A glutamate stands out at the binding site of this DUF1902 domain-containing protein from an unclassified Afifella, a charged residue at the end of a hydrophobic stretch of strand. The binder is a nanobody, numbered sequentially along its chain. All structures and binding outcomes here are computed from modelled interfaces, and none is measured.

Target: MTESSTHSIEITADWDPEARVWVAVSEDVPGLVVEARSVDTLVAEIEALIPQLLRANGHHSDAPAGIEYHLTAHVRSTLSAAA

Starting nanobody: QVQLQESGGGLVMTGGSLRLSCAVSGRTDSVFAMAWFRQAPGKEREFVSGMSWSSGYTYSADSVKDRFTISRDKTKNTVYLQMNSLKPEDTAVYYCAAAKPSRFILLDVESEYDYWGQGTQVTVSS

In silico complex, binder last:
């Protein structure tokens, strides 16, 4: 697949149990960190934010009809024998 | 308020290593992200490396990503910059910066950071 054919933004979110927030990052938007307490809020922030960031970084001003994003959320936890 | 104090700068030969430290004091529970920026004589201040405080996600400028590593010690409220394979072009004043809580941040954008240290000089001799 070439860079000029389609755009798909891969976003990964991990639950931070200490801070009690989801933390989302993307290799396709380098340096972006999004934090939200729920997946609903995280999705809302991503859908509002990413088109603006792509336009601000010099992407075309055309309508974003071909922009997809994939959100993958992970929870890693260890259960103790006492639980 | 958050206060930042850099240390660890100095003179080092090309190919050498240094570790910078940034001690965070004051309202330390009010830090969302931290970063290192640098300014060489006659140049604009530029991003070096940054990290989310909670998640530990890091992002570094392409020119340093294989040589510099940002890290943190939450128990000491300190962020570090390990600099390896130093070059004369790394000569600069290095600044530690911290951002207040927010829903998101672009780690490499200078205006995202609310608190700044006074800087520590790093000089790499040939």
């Amino acid at each position: 697949m070439t860079e000029s054919s389609t755009h798909s933004i891969e976003i990964t979110a991990d639950w931070d149990p200490e801070a009690r927030v989801w933390v989302a990052v993307s290799e396709d938007v380098p340096g972006l960190v999004v934090e939200a307490r729920s997946v609903d809020t995280l999705v809302a922030e991503i859908e509002a934010l990413i088109p603006q960031l792509l336009r601000a970084n010099g992407h075309h001003s055309d309508a974003p009809a071909g922009i997809e994003y994939h959100l993958t959320a992970h929870v890693r936890s260890t259960l103790s024998a006492a639980a | 308020q958050v206060q930042l104090q850099e240390s660890g700068g100095g003179l080092v030969m090309t190919g050498g290593s240094l570790r910078l430290s940034c001690a965070v004091s004051g309202r330390t529970d009010s830090v969302f992200a931290m970063a290192w920026f640098r300014q060489a004589p006659g140049k604009e201040r530029e991003f070096v490396s940054g990290m989310s405080w909670s998640s530990g996600y890091t992002y570094s400028a392409d020119s340093v990503k294989d040589r510099f590593t940002i890290s943190r010690d939450k128990t000491k409220n300190t962020v570090y910059l390990q600099m390896n394979s130093l070059k004369p072009e790394d000569t600069a004043v290095y600044y530690c910066a911290a951002a207040k809580p927010s829903r998101f941040i672009l780690l490499d954008v200078e205006s995202e950071y609310d608190y700044w240290g006074q800087g520590t000089q790093v000089t790499v001799s040939s």

The glutamate is target E35. The binder's CDR3 runs alongside its strand, making backbone hydrogen bonds to target G31, V33 and E35, while CDR2 covers V23, V25 and V33. Each mutant is compared with the parent, the best design up to that point.

The F104V swap shortens a CDR3 side chain that rests on target L32, V34 and L49. The mutant is predicted to bind about as well as the parent. Valine keeps V34 and L49 but loses L32, suggesting that a smaller hydrophobe is adequate here.

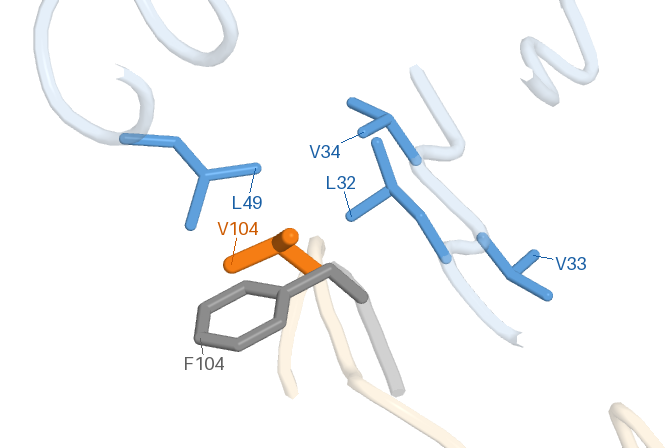
F104V beside target L32, V34 and L49, with the old side chain gray, the new one orange and target residues blue. The close-ups each come from a single predicted structure, whose polar contacts are dashed; some don't hold up in repeat predictions, and the text doesn't count them.

S54R replaces a CDR2 serine that hydrogen-bonds to target E35. Given this swap, the binder is expected to bind no differently. Arginine forms a salt bridge with E35 and touches A19, but the bridge between binder K74 and target E18 disappears, possibly offsetting any gain.

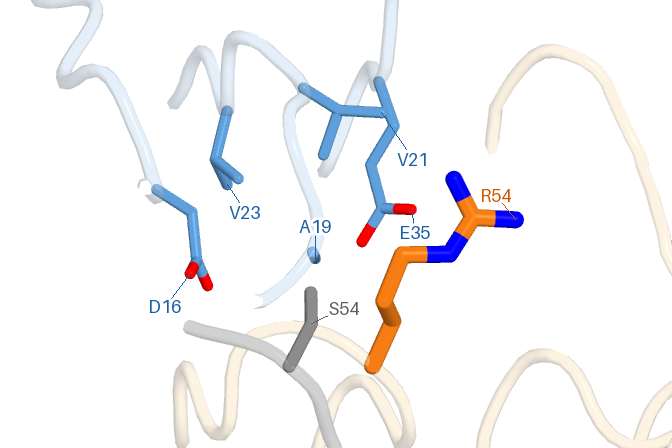
S54R with target A19, V21 and E35.

F32Y adds a hydroxyl to the CDR1 ring that lies against target E35. The swap confers diminished predicted binding. Tyrosine lies against E35 too, so the contacts do not explain the loss.

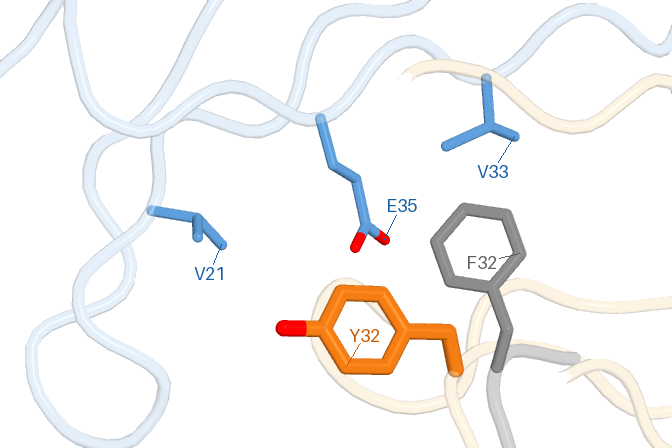
F32Y with target V21, V33 and E35.

Y59T removes a CDR2 ring that covers the target loop at P30 and G31. With threonine in place, the binder is predicted to bind worse. The short side chain only grazes G31, and the lost cover over the loop is the likely cost.

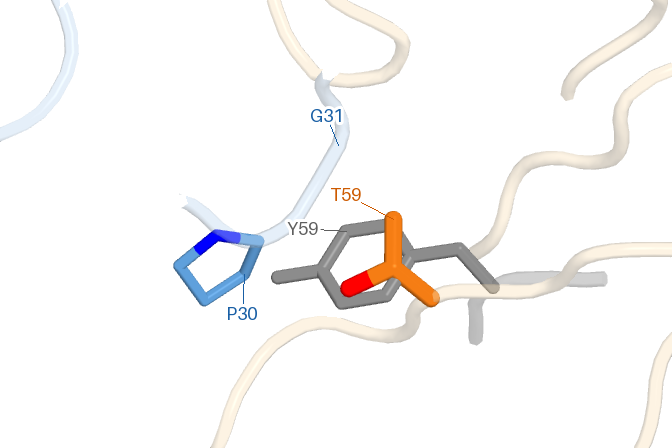
Y59T with target P30 and G31.

F104H/L107G alters the ring on target L32, V34 and L49, along with a CDR3 leucine that contacts G31 and V33 and bonds to G31 through its backbone. This mutant is a far weaker predicted binder than the parent. No reliable pose emerges. Both swaps reduce hydrophobic character, but their effects cannot be separated.

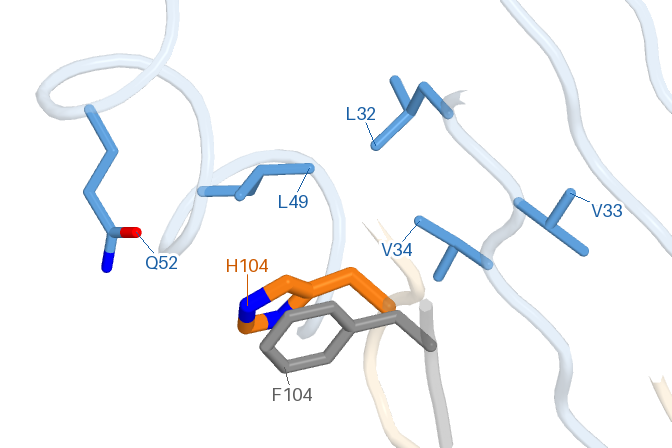
F104H with target L32, V34 and L49.

S52W/L107N changes the same leucine and a CDR2 serine that touches target V33 and hydrogen-bonds to E35. Given this pair, the binder is expected to bind much worse, and its placement becomes uncertain. Crowding by tryptophan, a polar amide against V33, or both could be responsible.

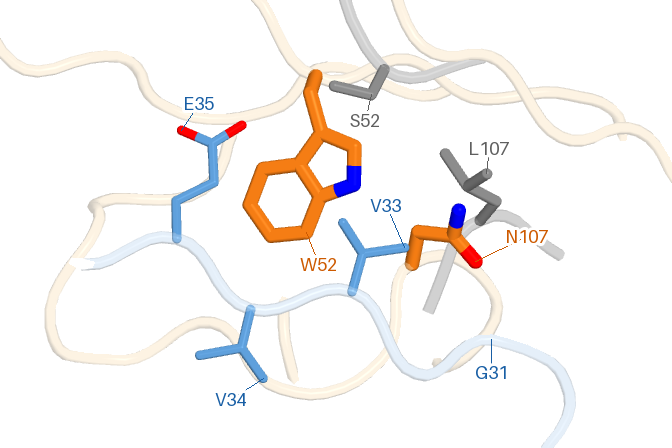
S52W/L107N with target G31, V33 and E35.

Y59G strips away the side chain covering target P30 and G31. The swap confers diminished predicted binding and leaves no dependable pose. Together with the threonine result, this suggests that the loop needs a side chain large enough to reach it.

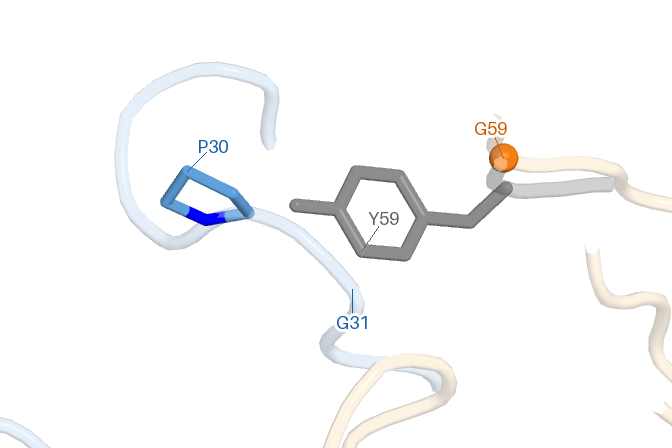
Y59G with target P30 and G31.

F104W enlarges the ring that sits on target L32, V34 and L49. With tryptophan in place, the binder is predicted to bind better, and this mutant becomes the parent. The partners are unchanged, so the broader indole probably fills the hydrophobic patch between strand and helix more completely.

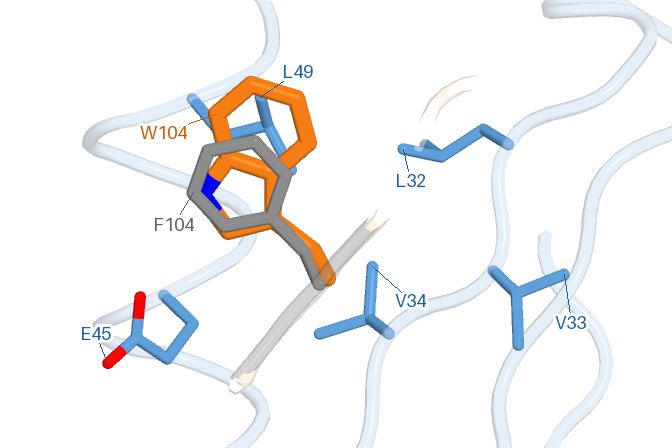
F104W with target L32, V34, E45 and L49.

L106V trims a CDR3 leucine in contact with target L32 and L53. The mutant is an equivalent binder by prediction, and the parent is retained. Valine gives up L53 on the helix and settles on G31 and L32, perhaps an even trade.

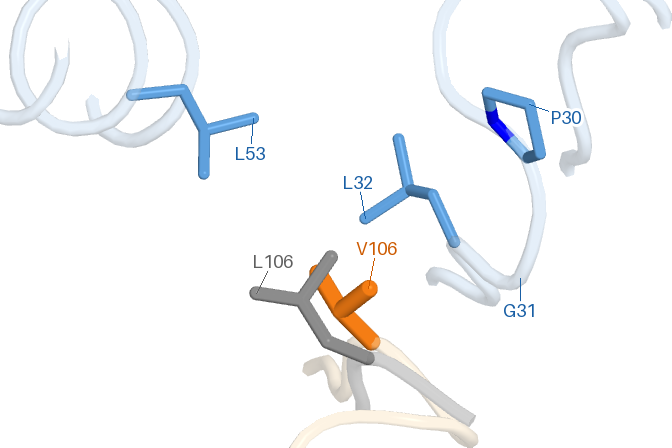
L106V with target G31, L32 and L53.

S52V/S102P replaces the serine against target V33 and a CDR3 serine with no persistent target contact. Given both swaps, the binder is expected to bind worse. Valine still touches V33, and proline makes no lasting contact. Either losing a hydroxyl near E35 or constraining the CDR3 backbone might account for the decline.

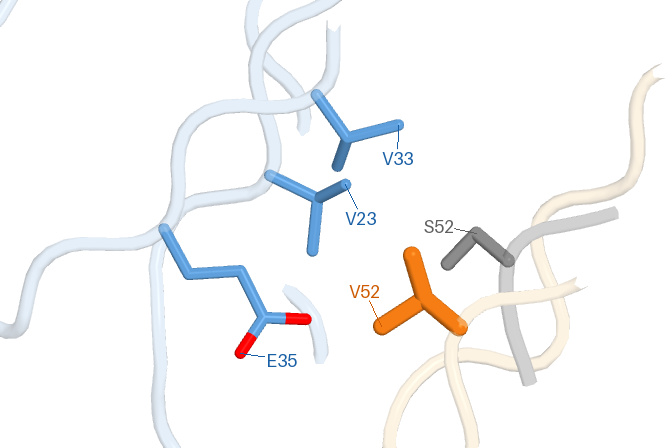
S52V with target V23, V33 and E35.

S54T adds a methyl group to the serine that hydrogen-bonds to target E35. The swap confers essentially no change in predicted binding. Threonine only brushes D16, A19 and E35, which suggests that the serine's bond is dispensable.

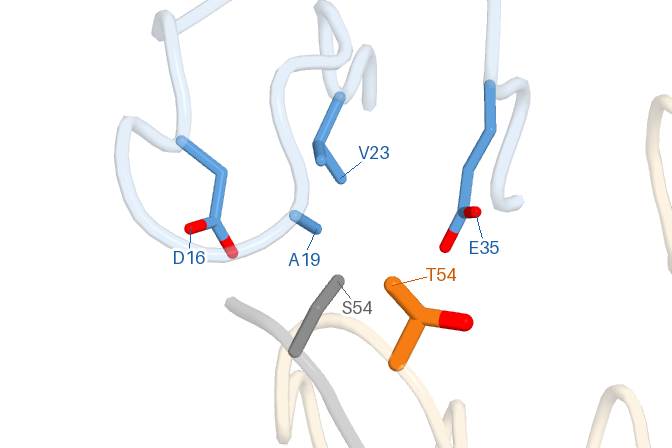
S54T with target D16, A19 and E35.

S54R/R103G replaces that serine together with a CDR3 arginine, which lies against target E45, forms a salt bridge with it and bonds to E35 through its backbone. With both in place, the binder is predicted to bind better, and the pair is carried forward. G103 keeps the backbone bond but gives up E45. R54 now rests on A19 and V21 and hydrogen-bonds to the A19 backbone, despite the like charge of target R37 nearby, while binder S55 gains a hydrogen bond to E35. S54R alone made no difference in an earlier parent, so the gain may come from the glycine or from the combination.

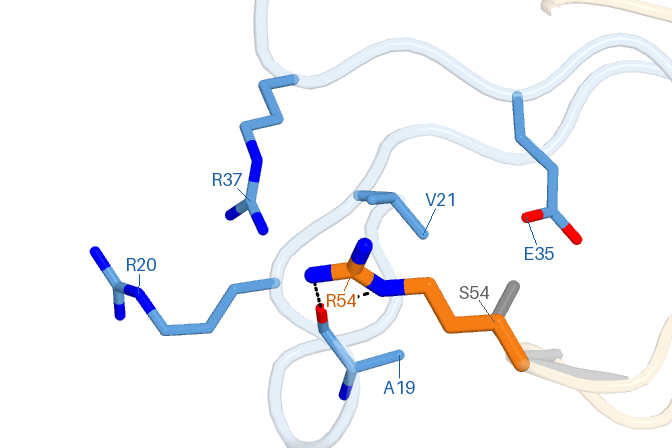
S54R with target A19, V21, E35 and R37, the old binder laid onto the new pose.

D108N neutralizes a CDR3 aspartate that only skims target P30. The mutant is a stronger predicted binder and becomes the parent. Asparagine lightly touches P30 and G31, while binder S52 gains contact with V33 and S55 loses V23. These shifts are small, and the benefit may instead come from removing a negative charge beside an acidic target.

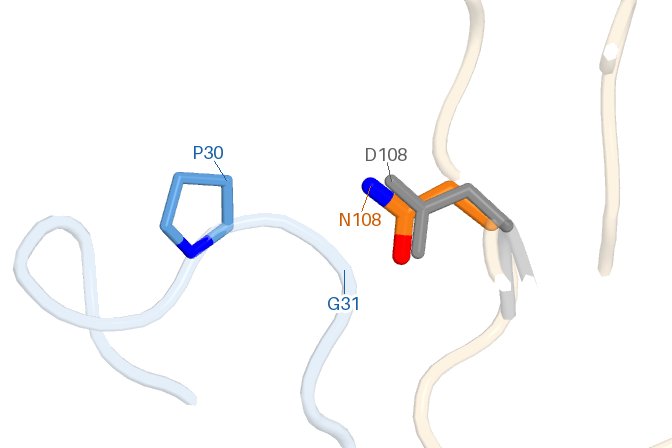
D108N with target P30 and G31.

V31N/S111G changes a CDR1 and a CDR3 residue, neither in steady contact with the target. Given these swaps, the binder is expected to bind no differently, so the parent stands. The new residues make no lasting contact either, consistent with positions outside the interface.

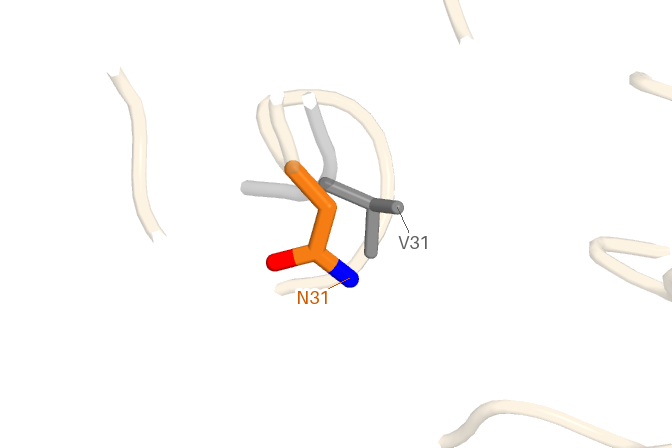
V31N, with no target residue close enough to be drawn.

L107I reshapes the leucine that rests on target V33 and bonds to the G31 backbone. The swap confers no clear change in predicted binding and is not kept. Isoleucine preserves both interactions, although binder S52 slips off V33. A hydrophobe of similar size apparently serves equally well.

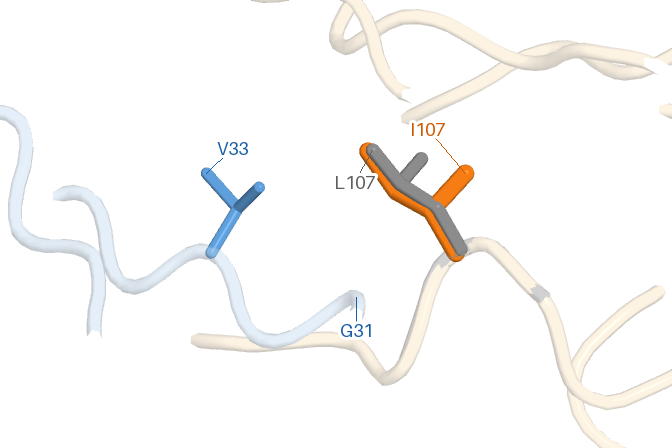
L107I with target G31 and V33.

S55R/L107D places charges at that leucine and at the CDR2 serine hydrogen-bonded to target E35. With these in place, the binder is predicted to bind far worse, and no trustworthy pose is found. A carboxylate would be poorly suited to the nonpolar V33, but the bulky arginine may also contribute.

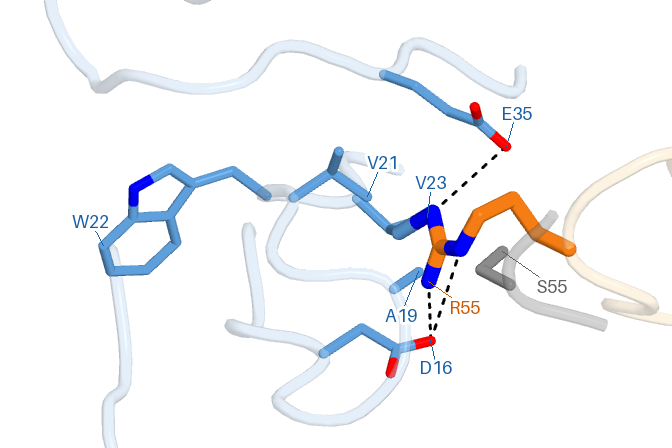
S55R with target D16, V21, V23 and E35.

L107G, this time alone, removes the side chain lying on target V33. The mutant is a weaker predicted binder than the parent. The backbone bond to G31 survives, and neighbouring binder residues rearrange: Y59 moves from P30 to V33, Y57 reaches V23, N108 bonds to the P30 backbone and S52 leaves V33. These adjustments apparently fail to replace the leucine's hydrophobic contact.

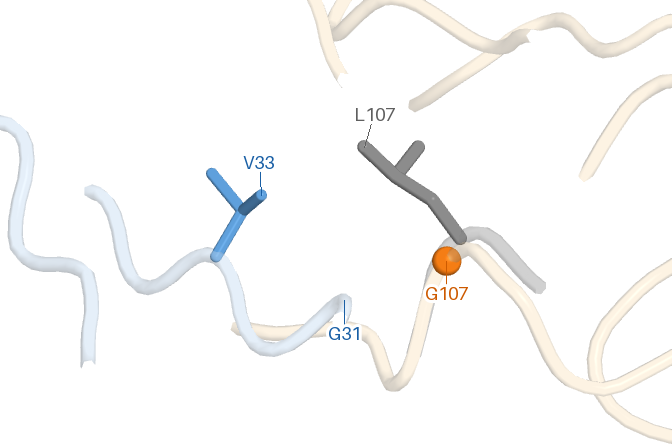
L107G with target G31 and V33.

The best design overall is S54R/R103G/F104W/D108N. It is predicted to bind far better than the starting nanobody, and its interface is modelled with confidence.

Final nanobody: QVQLQESGGGLVMTGGSLRLSCAVSGRTDSVFAMAWFRQAPGKEREFVSGMSWRSGYTYSADSVKDRFTISRDKTKNTVYLQMNSLKPEDTAVYYCAAAKPSGWILLNVESEYDYWGQGTQVTVSS

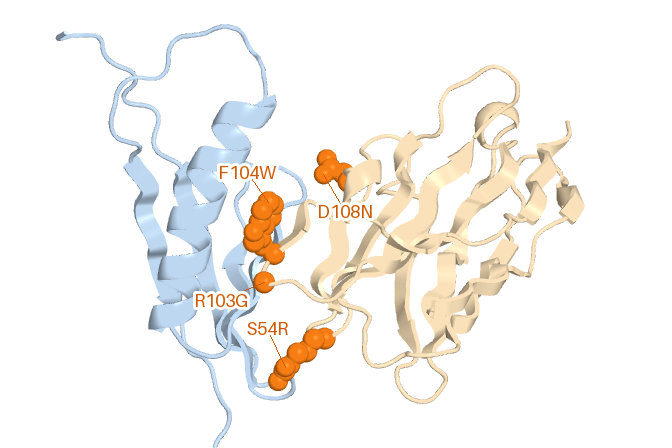
The final complex, with the target pale blue, the binder pale orange and side chains that differ from the start as orange spheres.

The predictions favor a binder whose CDR3 pairs with the target strand, with backbone hydrogen bonds from binder positions 103, 105 and 107 to E35, V33 and G31. Hydrophobic side chains flank this pairing. Tryptophan is the best residue tried at 104, where it covers target L32, V34, L49 and L53 in the final model. Leucine or valine suits 106, and leucine or isoleucine suits 107, against V33. In CDR2, Y59 is favored over the P30 and G31 loop, with Y57, never varied, on V25 and V33.

Around target E35, the preferred design keeps F32 and the small hydrogen-bonding serines at 52 and 55. Position 54 is tolerant, and arginine there paired with glycine at 103 is favored even without the salt bridge to E45. Asparagine is preferred to aspartate at 108. The predictions argue against small residues at 59, tyrosine at 32 and glycine at 107. Polar or charged residues at 107 also look risky, although they appear only alongside other swaps.